# An antibody Fv against the helical face of a transcriptional regulator

An arginine stood at the center of this site, projecting from a helix lined with other basic side chains. It belonged to a transcriptional regulator, of which the sequence below may be a single domain. The binder was an antibody Fv with heavy and light variable domains. All structures and effects on binding described here came from calculation, not experiment.

Target sequence: MTHDHPLVPRSPEEQDALMKRLKRIEGQVRGIANMVAEDRYCIDILTQTASIQAALRQVELQVIERHVKMCMHDAATGKQDTDVYVDELMAVIARLKK

Starting design: VH: QVQLQHSGGGLEQPGGSLRISCAASGFTVSDYEMSWVRQAPGKGLQWVSTISSVTGTTHYADSVRGRFTVSRDTSKNMVYLQMNSLRVEDTALYYCVKDDSGQFFWGQGTLVTVSS VL: DIQMTQSPATLSVSPGETVTLSCRASQSVENFLAWYRHKAGQAPMILVSGAGNRGSGAPARFSGSGYGTEFTLTITSLQSEDFAVYYCLQDLDFSWTFGQGTKVEVK

Predicted structure:
């Protein structure tokens, strides 16, 4: 963990989009809790958890995409060694695939 | 108890301006994404604008962008929609909507009529 | 913009019947899909959020399903208050889109 925050902060629009998706996921997790409390059919619960996981994967993709764009910009301007960024990203991806 | 009280609706001429308001009680408006949705006579629901919770960033439907401005006043717990350059097709019942992580709470709406 | 198409436009049914309403998105909205019941003279009422989560206060007879571009709302044992217009809404991003509505009316 070598970074406090990114060199280029998110625009308000990017921040709002990411937060909106996370807020929807939060509401969907509360919906799962309600399904459990209602003793809903387990396949319905699993179907909803699968949808939430897919929504989270889209959040991960959006975060990865911004990181890659930042790395390409820094490489093009000579500000940082791209191997450092790639190594850091691959370590994170390896943890996500476990 | 969550309540959304509308005011400011009425009759206006094309090209005119009108400001409609939504007074919230039971929650703080800046803690939630707040939206305006309208329904023209005999038509379906149409999203108009949104003001995001923390950042206060605003978003608009293409049909109103540049003419309408959404805003909020946290000290009065109010949401506003300033409608400029009004057109006949802006005639609708306007709803204020609180978005609690995908659970929408709707006010009763206020009627805006634009005619010559 | 993502277009939301509801079918049928009108549904004529009797009380007590089970009905299924459909909503199709022009591109994937994932599970960011909500259903509303709108009765004349009242504010819209949320029935389902997140494609399958019953909304706060929504009766158990309402259930939703779907992912991506195809979604359904099922109403079991229709009650008198269920004769209304139903809307689907995609809220994937800030450019919200409602379907045109399905009117459910007594046969």
């Amino acid at each position: 963990m070598t970074h406090d925050h990114p060199l280029v902060p998110r625009s308000p629009e990017e921040q709002d989009a990411l937060m909106k998706r996370l807020k929807r996921i939060e509401g969907q997790v509360r919906g799962i809790a309600n399904m459990v409390a209602e003793d809903r059919y387990c396949i319905d619960i699993l179907t909803q958890t699968a949808s939430i996981q897919a929504a989270l994967r889209q959040v991960e993709l959006q975060v990865i995409e911004r990181h890659v764009k930042m790395c390409m910009h820094d490489a093009a301007t000579g500000k940082q060694d791209t191997d450092v960024y790639v190594d850091e990203l691959m370590a994170v991806i390896a943890r996500l695939k476990k | 108890q969550v309540q959304l009280q509308h005011s400011g609706g009425g009759l206006e001429q094309p090209g005119g301006s009108l400001r409609i308001s939504c007074a919230a009680s039971g929650f703080t408006v800046s803690d939630y994404e707040m939206s305006w949705v309208r329904q023209a006579p005999g038509k379906g629901l149409q999203w108009v604008s949104t003001i995001s919770s923390v950042t206060g960033t605003t978003h608009y439907a293409d049909s109103v962008r540049g003419r309408f401005t959404v805003s909020r006043d946290t000290s009065k717990n109010m949401v506003y929609l300033q409608m400029n350059s009004l057109r006949v097709e802006d005639t609708a019942l306007y709803y204020c909507v609180k978005d609690d992580s995908g659970q929408f709470f709707w006010g009763q709406g206020t009627l805006v009529t634009v005619s010559s | 913009d993502i277009q939301m198409t509801q079918s049928p436009a009108t549904l004529s049914v009797s009380p007590g019947e089970t009905v299924t309403l459909s909503c199709r998105a022009s591109q994937s909205v994932e599970n960011f899909l909500a259903w509303y019941r709108h009765k004349a003279g009242q504010a819209p009422m949320i029935l389902v959020s997140g494609a399958g989560n019953r909304g706060s206060g929504a009766p158990a007879r309402f259930s939703g399903s779907g992912y991506g571009t195809e979604f359904t709302l099922t109403i079991t044992s229709l009650q008198s208050e269920d004769f209304a217009v139903y809307y689907c809404l995609q809220d994937l991003d800030f450019s919200w889109t409602f379907g045109q509505g399905t009117k459910v009316e007594v046969k």

Numbering runs sequentially along each chain and follows no antibody convention. Binder residues are labeled heavy or light, and all others belong to the target.

The central arginine, Arg24, began in salt bridges with heavy Asp99 and light Asp91. Nearby, Lys20 paired with heavy Glu33 and Arg21 with light Glu30. CDR-H2 hydrogen-bonded to Asp16 at one end of the site, and CDR-L2 to Gln48 at the other. At each step, a script made one swap in the parent sequence, meaning the best design up to that point.

## The CDR3 loops along the basic helix

Step 1 was heavy G102A, which left predicted binding essentially unchanged. The glycine in CDR-H3 had only grazed Arg24, and alanine rested its methyl group against that residue. So small an addition apparently counted for little, and the parent sequence was kept.

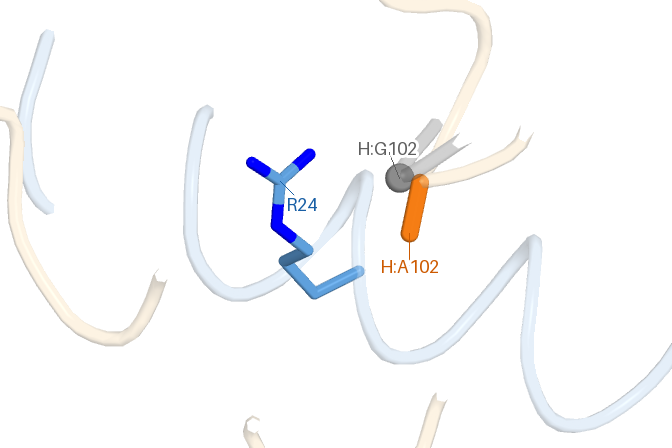
Heavy G102A beside target Arg24, with the old side chain in gray, the new one in orange and target residues in blue. In every panel, a dashed line is a polar contact in that particular model; the description keeps to bonds found in a majority of the models.

In step 2, light L92K was neither favored nor disfavored by the calculation. The CDR-L3 leucine had brushed Lys20 and Arg21, while lysine brushed only Arg21. The position was probably too peripheral for even a positive charge to matter, and the swap was not retained.

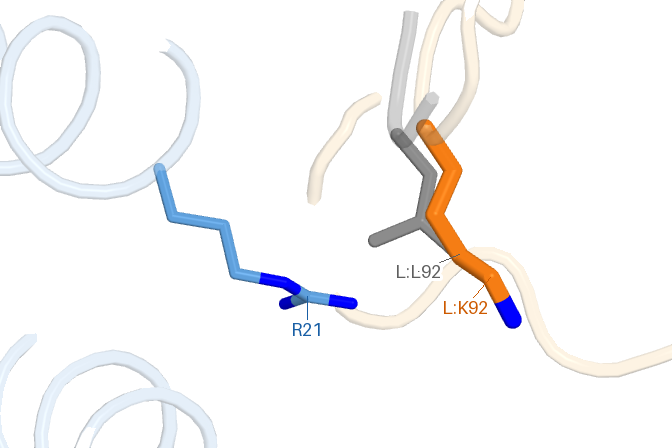
Light L92K near target Arg21.

Light F94N, in step 3, also made no appreciable difference to predicted binding. Phenylalanine had lain against Asp16, Ala17 and Lys20, whereas asparagine found no lasting partner. The contacts did not explain why this loss was tolerated, but it showed that a residue can touch the target without being needed. The parent sequence kept its phenylalanine.

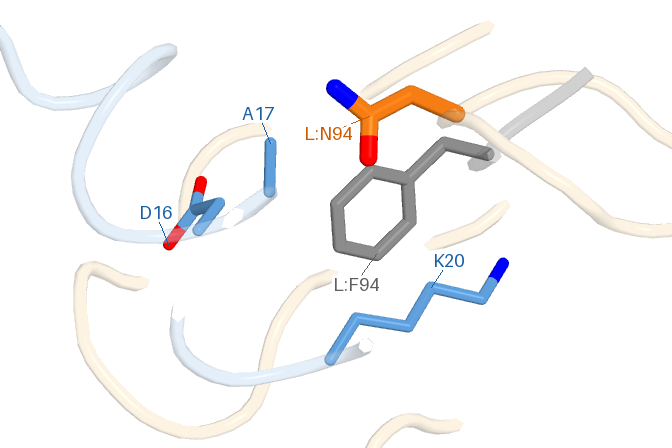
Light F94N with target Asp16, Ala17 and Lys20.

Step 4, heavy G102F, was predicted to improve binding. Where glycine had hardly reached Arg24, the ring lay across Gly27, Arg30, Gly31 and Asn34. Glycines one turn apart leave a flat, exposed patch on a helix, which an aromatic ring can plausibly cover far better than the methyl group of alanine.

The surrounding contacts shifted too. Heavy Asp100 gained a backbone hydrogen bond to Arg30, and heavy Ser101 engaged Arg24, while light Phe32 left Arg21 and light Tyr67 left Ala54. This design became the parent sequence.

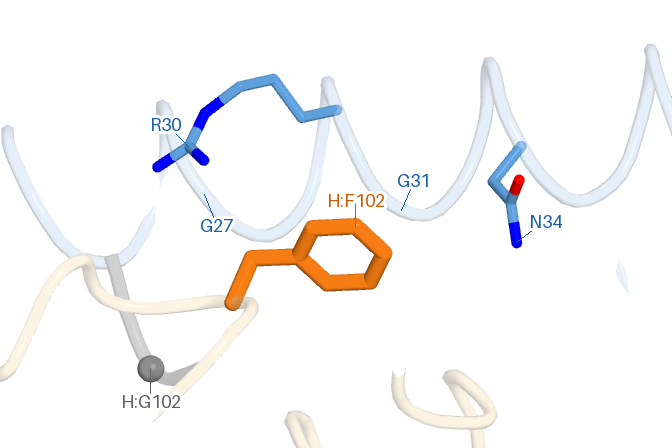
Heavy G102F with target Gly27, Arg30, Gly31 and Asn34, the old binder superimposed on the new pose.

## The CDR2 loops at the ends of the site

The calculation disfavored heavy V54G in step 5. Valine in CDR-H2 had sat against Met19, and glycine made no persistent contact. Light Tyr67 also lost its hold on Ser51. Removing a hydrophobic contact, and perhaps loosening the loop, was the likely cost, so valine stayed.

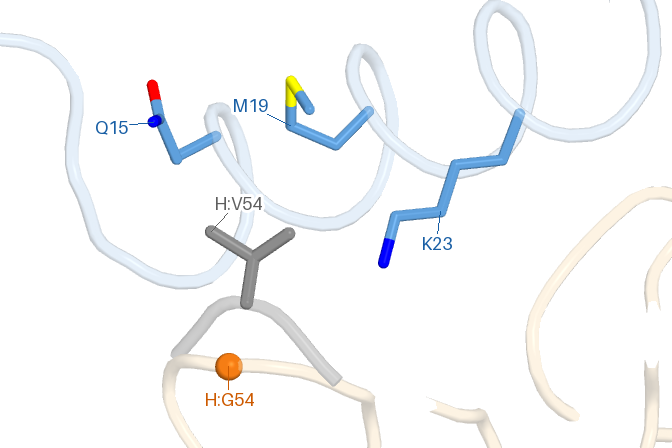
Heavy V54G with target Gln15, Met19 and Lys23.

Step 6 introduced light N53K, which was predicted to impair binding severely. Asparagine had nestled against Gly31 and hydrogen-bonded to Gln48, but lysine settled on nothing. Across the interface, heavy Asp99 lost its salt bridge to Lys20 and heavy Asp100 lost its bonds to Arg30. New light-chain contacts with Lys20 and Gln58 did not compensate. A long, charged side chain probably fitted poorly at this largely uncharged spot and displaced the Fv. The swap was discarded.

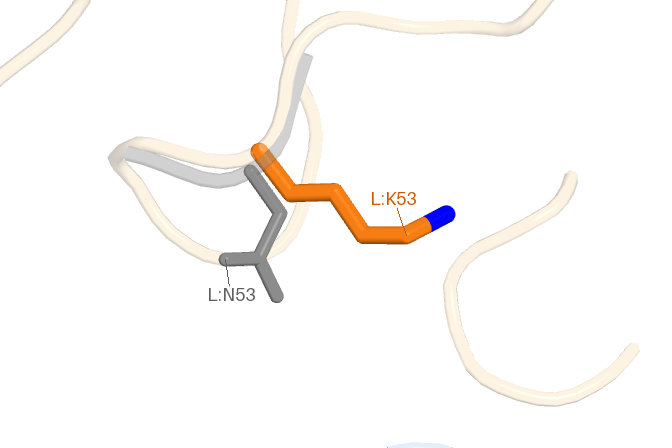
Light N53K, with the old binder superimposed on the new pose and no target residue near enough to be drawn.

## The heavy chain from Gly31 to Lys20

Heavy F102Q, tested in step 7, was disfavored by the calculation. Glutamine still reached Gly27 and Arg30 but no longer covered Gly31 or Asn34. Heavy Ser101 also let go of Arg24, and the light-chain contacts rearranged. Together with the glycine and alanine results, this suggested that the patch called for a broad, nonpolar surface and that length alone was not enough. Phenylalanine remained.

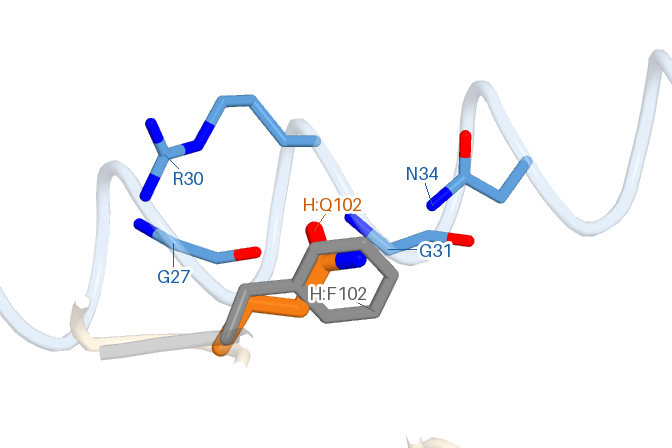
Heavy F102Q with target Gly27, Arg30, Gly31 and Asn34.

In step 8, heavy D99Y was strongly disfavored. In the parent sequence, the aspartate formed salt bridges with both Lys20 and Arg24, whereas tyrosine merely leaned on Lys20. Its neighbors suffered as well, with heavy Asp100 losing Arg30 and heavy Ser101 losing its hydrogen bond to Arg24. Other heavy-chain residues picked up Lys23 and Asp16, but a bulky, neutral ring seemed a poor substitute for a compact carboxylate between positive charges. Aspartate was retained.

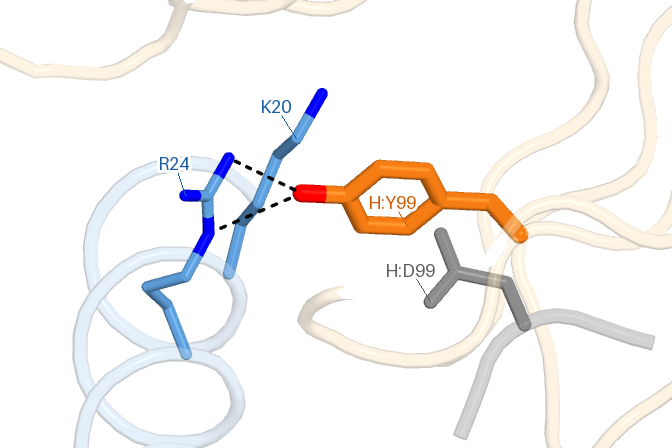
Heavy D99Y with target Lys20 and Arg24.

Step 9, heavy E33N, was predicted to impair binding. The CDR-H1 glutamate had formed a salt bridge with Lys20, which the shorter, uncharged asparagine scarcely reached. The backbone hydrogen bond of light Asp91 also moved from Arg24 to Lys20. Charge, reach or both probably mattered, since this swap removed them together. The parent sequence stood.

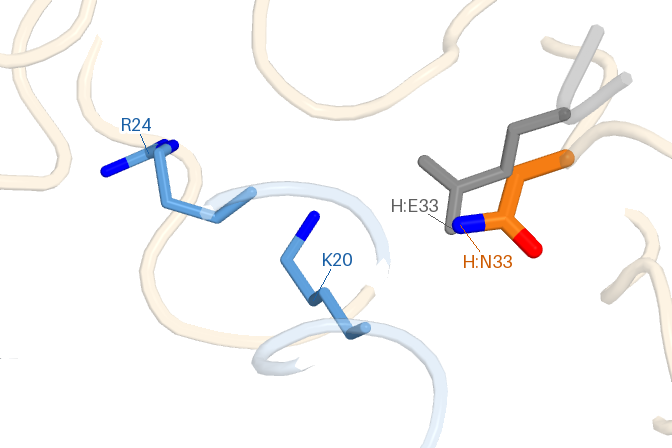
Heavy E33N with target Lys20 and Arg24.

## Around Gln28, Arg30 and the neighboring helix

With light G50H in step 10, the calculation again pointed to weaker binding. Glycine had hydrogen-bonded to Gln48 through its backbone. Histidine gave up that bond and pressed against Gly27 and Gln28, while light Asn31 lost its hydrogen bond to Gln28 and heavy Ser101 lost its own to Arg24. The added ring probably crowded a place where the backbone needed to approach closely, and glycine was kept.

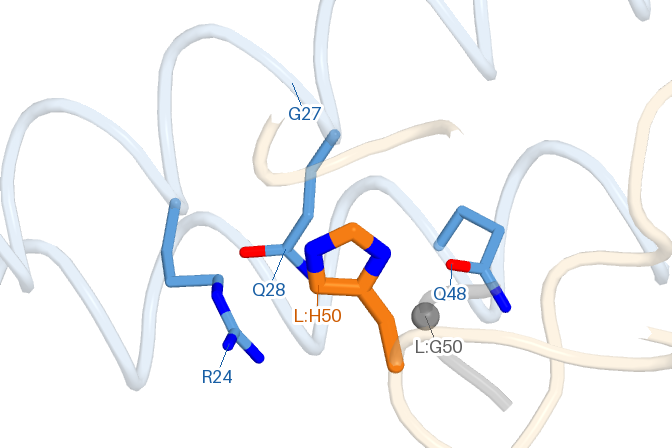
Light G50H with target Arg24, Gly27, Gln28 and Gln48.

A large loss of predicted binding followed heavy D100Q in step 11. Aspartate had held Arg30 through a salt bridge and a backbone hydrogen bond, and glutamine maintained no contact with the target. Heavy Phe102 slid from Arg30 and Gly31 toward Gln28, and heavy Asp99 lost Lys20. The charge pair therefore appeared to help position the whole CDR-H3 loop. The swap was dropped.

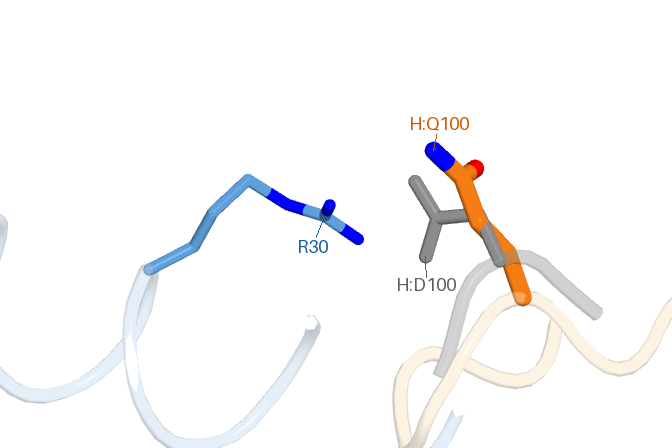
Heavy D100Q with target Arg30.

Step 12, light F32M, was disfavored by the calculation. Both side chains lay against Arg24, so the direct contact did not explain the difference. Nearby, however, light Asn31 left Ser51, light Asn53 left Gly31, and the backbone hydrogen bond to Gln48 passed from light Gly50 to light Gly52. A flat, rigid ring may have supported the arginine and the adjacent loops better than a flexible chain could. Phenylalanine stayed.

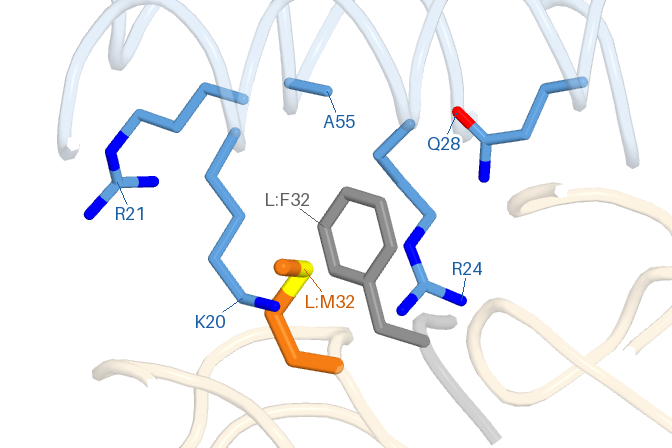
Light F32M with target Lys20, Arg21, Arg24, Gln28 and Ala55.

Light E30Y was predicted to impair binding in step 13. It exchanged a salt bridge with Arg21 for a hydrogen bond and packing against Gln58. Contacts also appeared elsewhere, including light Phe32 with Arg21 and light Tyr67 with Ala54. These gains apparently did not repay the lost charge pair, and glutamate was retained.

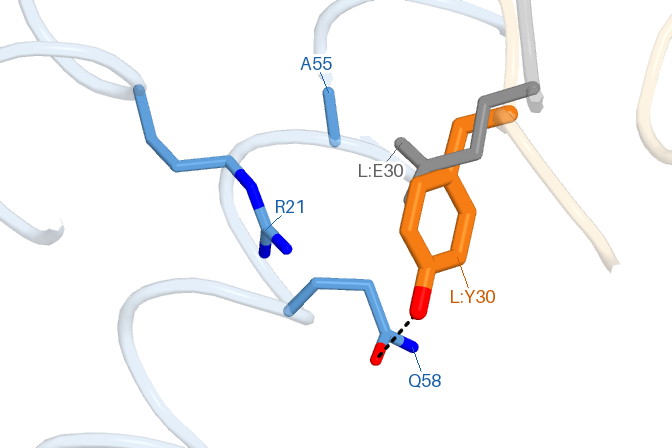
Light E30Y with target Arg21, Ala55 and Gln58.

In step 14, light N53L left predicted binding about level. Leucine gave up the hydrogen bond to Gln48 but fitted among Gln28, Gly31, Ile32, Met35 and Gln48. Meanwhile, heavy Ser101 lost Arg24 and heavy Phe102 lost Asn34, so gains and losses may have canceled. The position thus accepted a compact neutral residue, polar or hydrophobic, where it had not accepted lysine. The parent sequence kept asparagine.

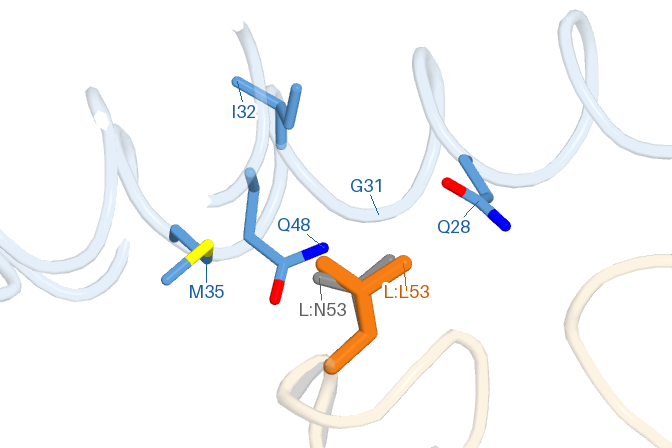
Light N53L with target Gln28, Gly31, Ile32, Met35 and Gln48.

## Beside Lys20 and Arg24

Step 15, light W96Y, was favored by the calculation. The CDR-L3 tryptophan had only skimmed Lys20 and Arg24, whereas tyrosine both rested against Lys20 and hydrogen-bonded to it. A phenol suits lysine, offering a ring for the hydrocarbon stem and a hydroxyl for the amino group, and this probably accounted for the gain.

The improvement came even though heavy Asp99 lost its salt bridge to Lys20. Heavy Ser101 moved against Lys23 and now held Arg24 by a backbone hydrogen bond, and light Asn53 bonded to the backbone of Gly31. This design became the parent sequence.

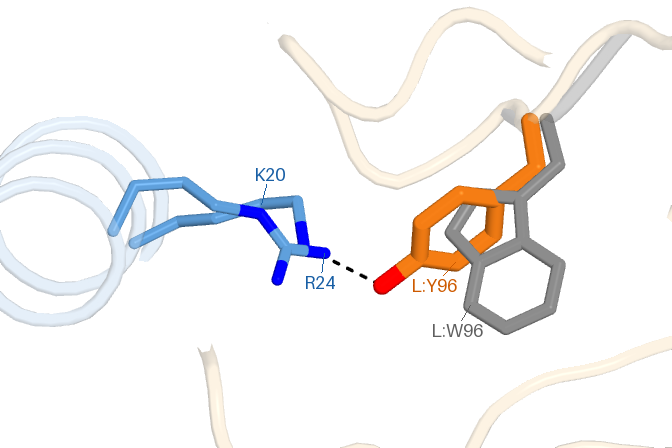
Light W96Y with target Lys20 and Arg24.

The calculation was indifferent to heavy S101G in step 16. Glycine lost the packing against Lys23 but preserved the backbone hydrogen bond to Arg24, which suggested that the serine side chain contributed little. The swap was not carried forward.

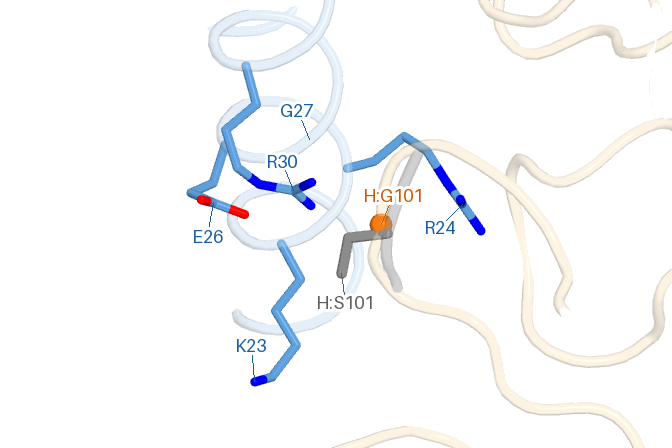
Heavy S101G with target Lys23, Arg24, Glu26, Gly27 and Arg30.

In step 17, light F32L was predicted to impair binding sharply. Phenylalanine in this parent sequence spanned Arg24, Gln28 and Ala55, while leucine reached only Arg24. Light Asn53 gained packing against Gly31 without making up the loss. As with methionine, hydrophobicity alone seemed insufficient, and the breadth of the ring probably let it bridge the two target helices. Phenylalanine was kept.

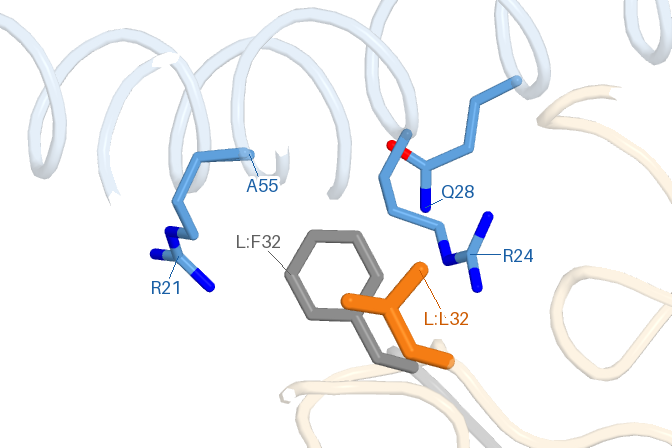
Light F32L with target Arg21, Arg24, Gln28 and Ala55.

## The interface as a whole

The best design came from step 15 and carried heavy G102F and light W96Y. Its predicted binding was far better than that of the starting design, although the modeled interface was only moderately certain.

Final design: VH: QVQLQHSGGGLEQPGGSLRISCAASGFTVSDYEMSWVRQAPGKGLQWVSTISSVTGTTHYADSVRGRFTVSRDTSKNMVYLQMNSLRVEDTALYYCVKDDSFQFFWGQGTLVTVSS VL: DIQMTQSPATLSVSPGETVTLSCRASQSVENFLAWYRHKAGQAPMILVSGAGNRGSGAPARFSGSGYGTEFTLTITSLQSEDFAVYYCLQDLDFSYTFGQGTKVEVK

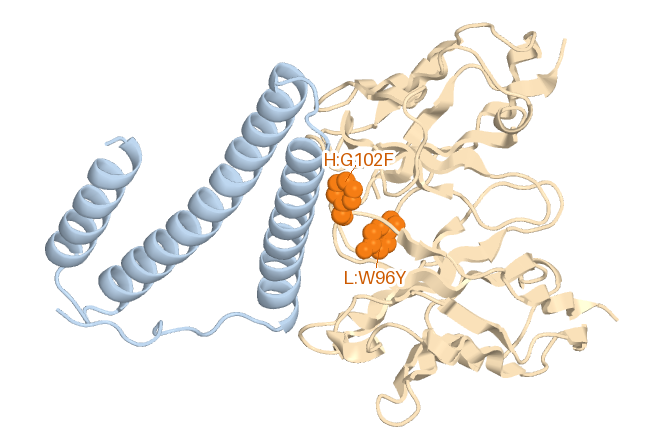
The whole final complex, with the target in pale blue, the binder in pale orange and side chains that differ from the start as orange spheres.

The predictions favored a binder that met the basic helix with carboxylates. Heavy Asp99 at Arg24 and heavy Asp100 at Arg30 were the most costly to replace, followed by heavy Glu33 at Lys20 and light Glu30 at Arg21. Light Asp91 also paired with Arg24 but was never varied.

Among these charges, the calculation preferred well-placed aromatic rings: heavy Phe102 over Gly27 and Gly31, light Phe32 across Arg24, Gln28 and Ala55, and light Tyr96 against Lys20. Toward the ends of the site, it favored hydrophobic heavy Val54 at Met19, a bare backbone at light Gly50, and a compact neutral residue at light position 53. Light positions 92 and 94 and heavy position 101 tolerated the swaps tried.

The changes to avoid, according to the predictions, were neutralizing the acidic partners, replacing heavy Phe102 or light Phe32 with nonaromatic side chains, stripping heavy Val54 to glycine, adding bulk at light position 50, and placing lysine at light position 53.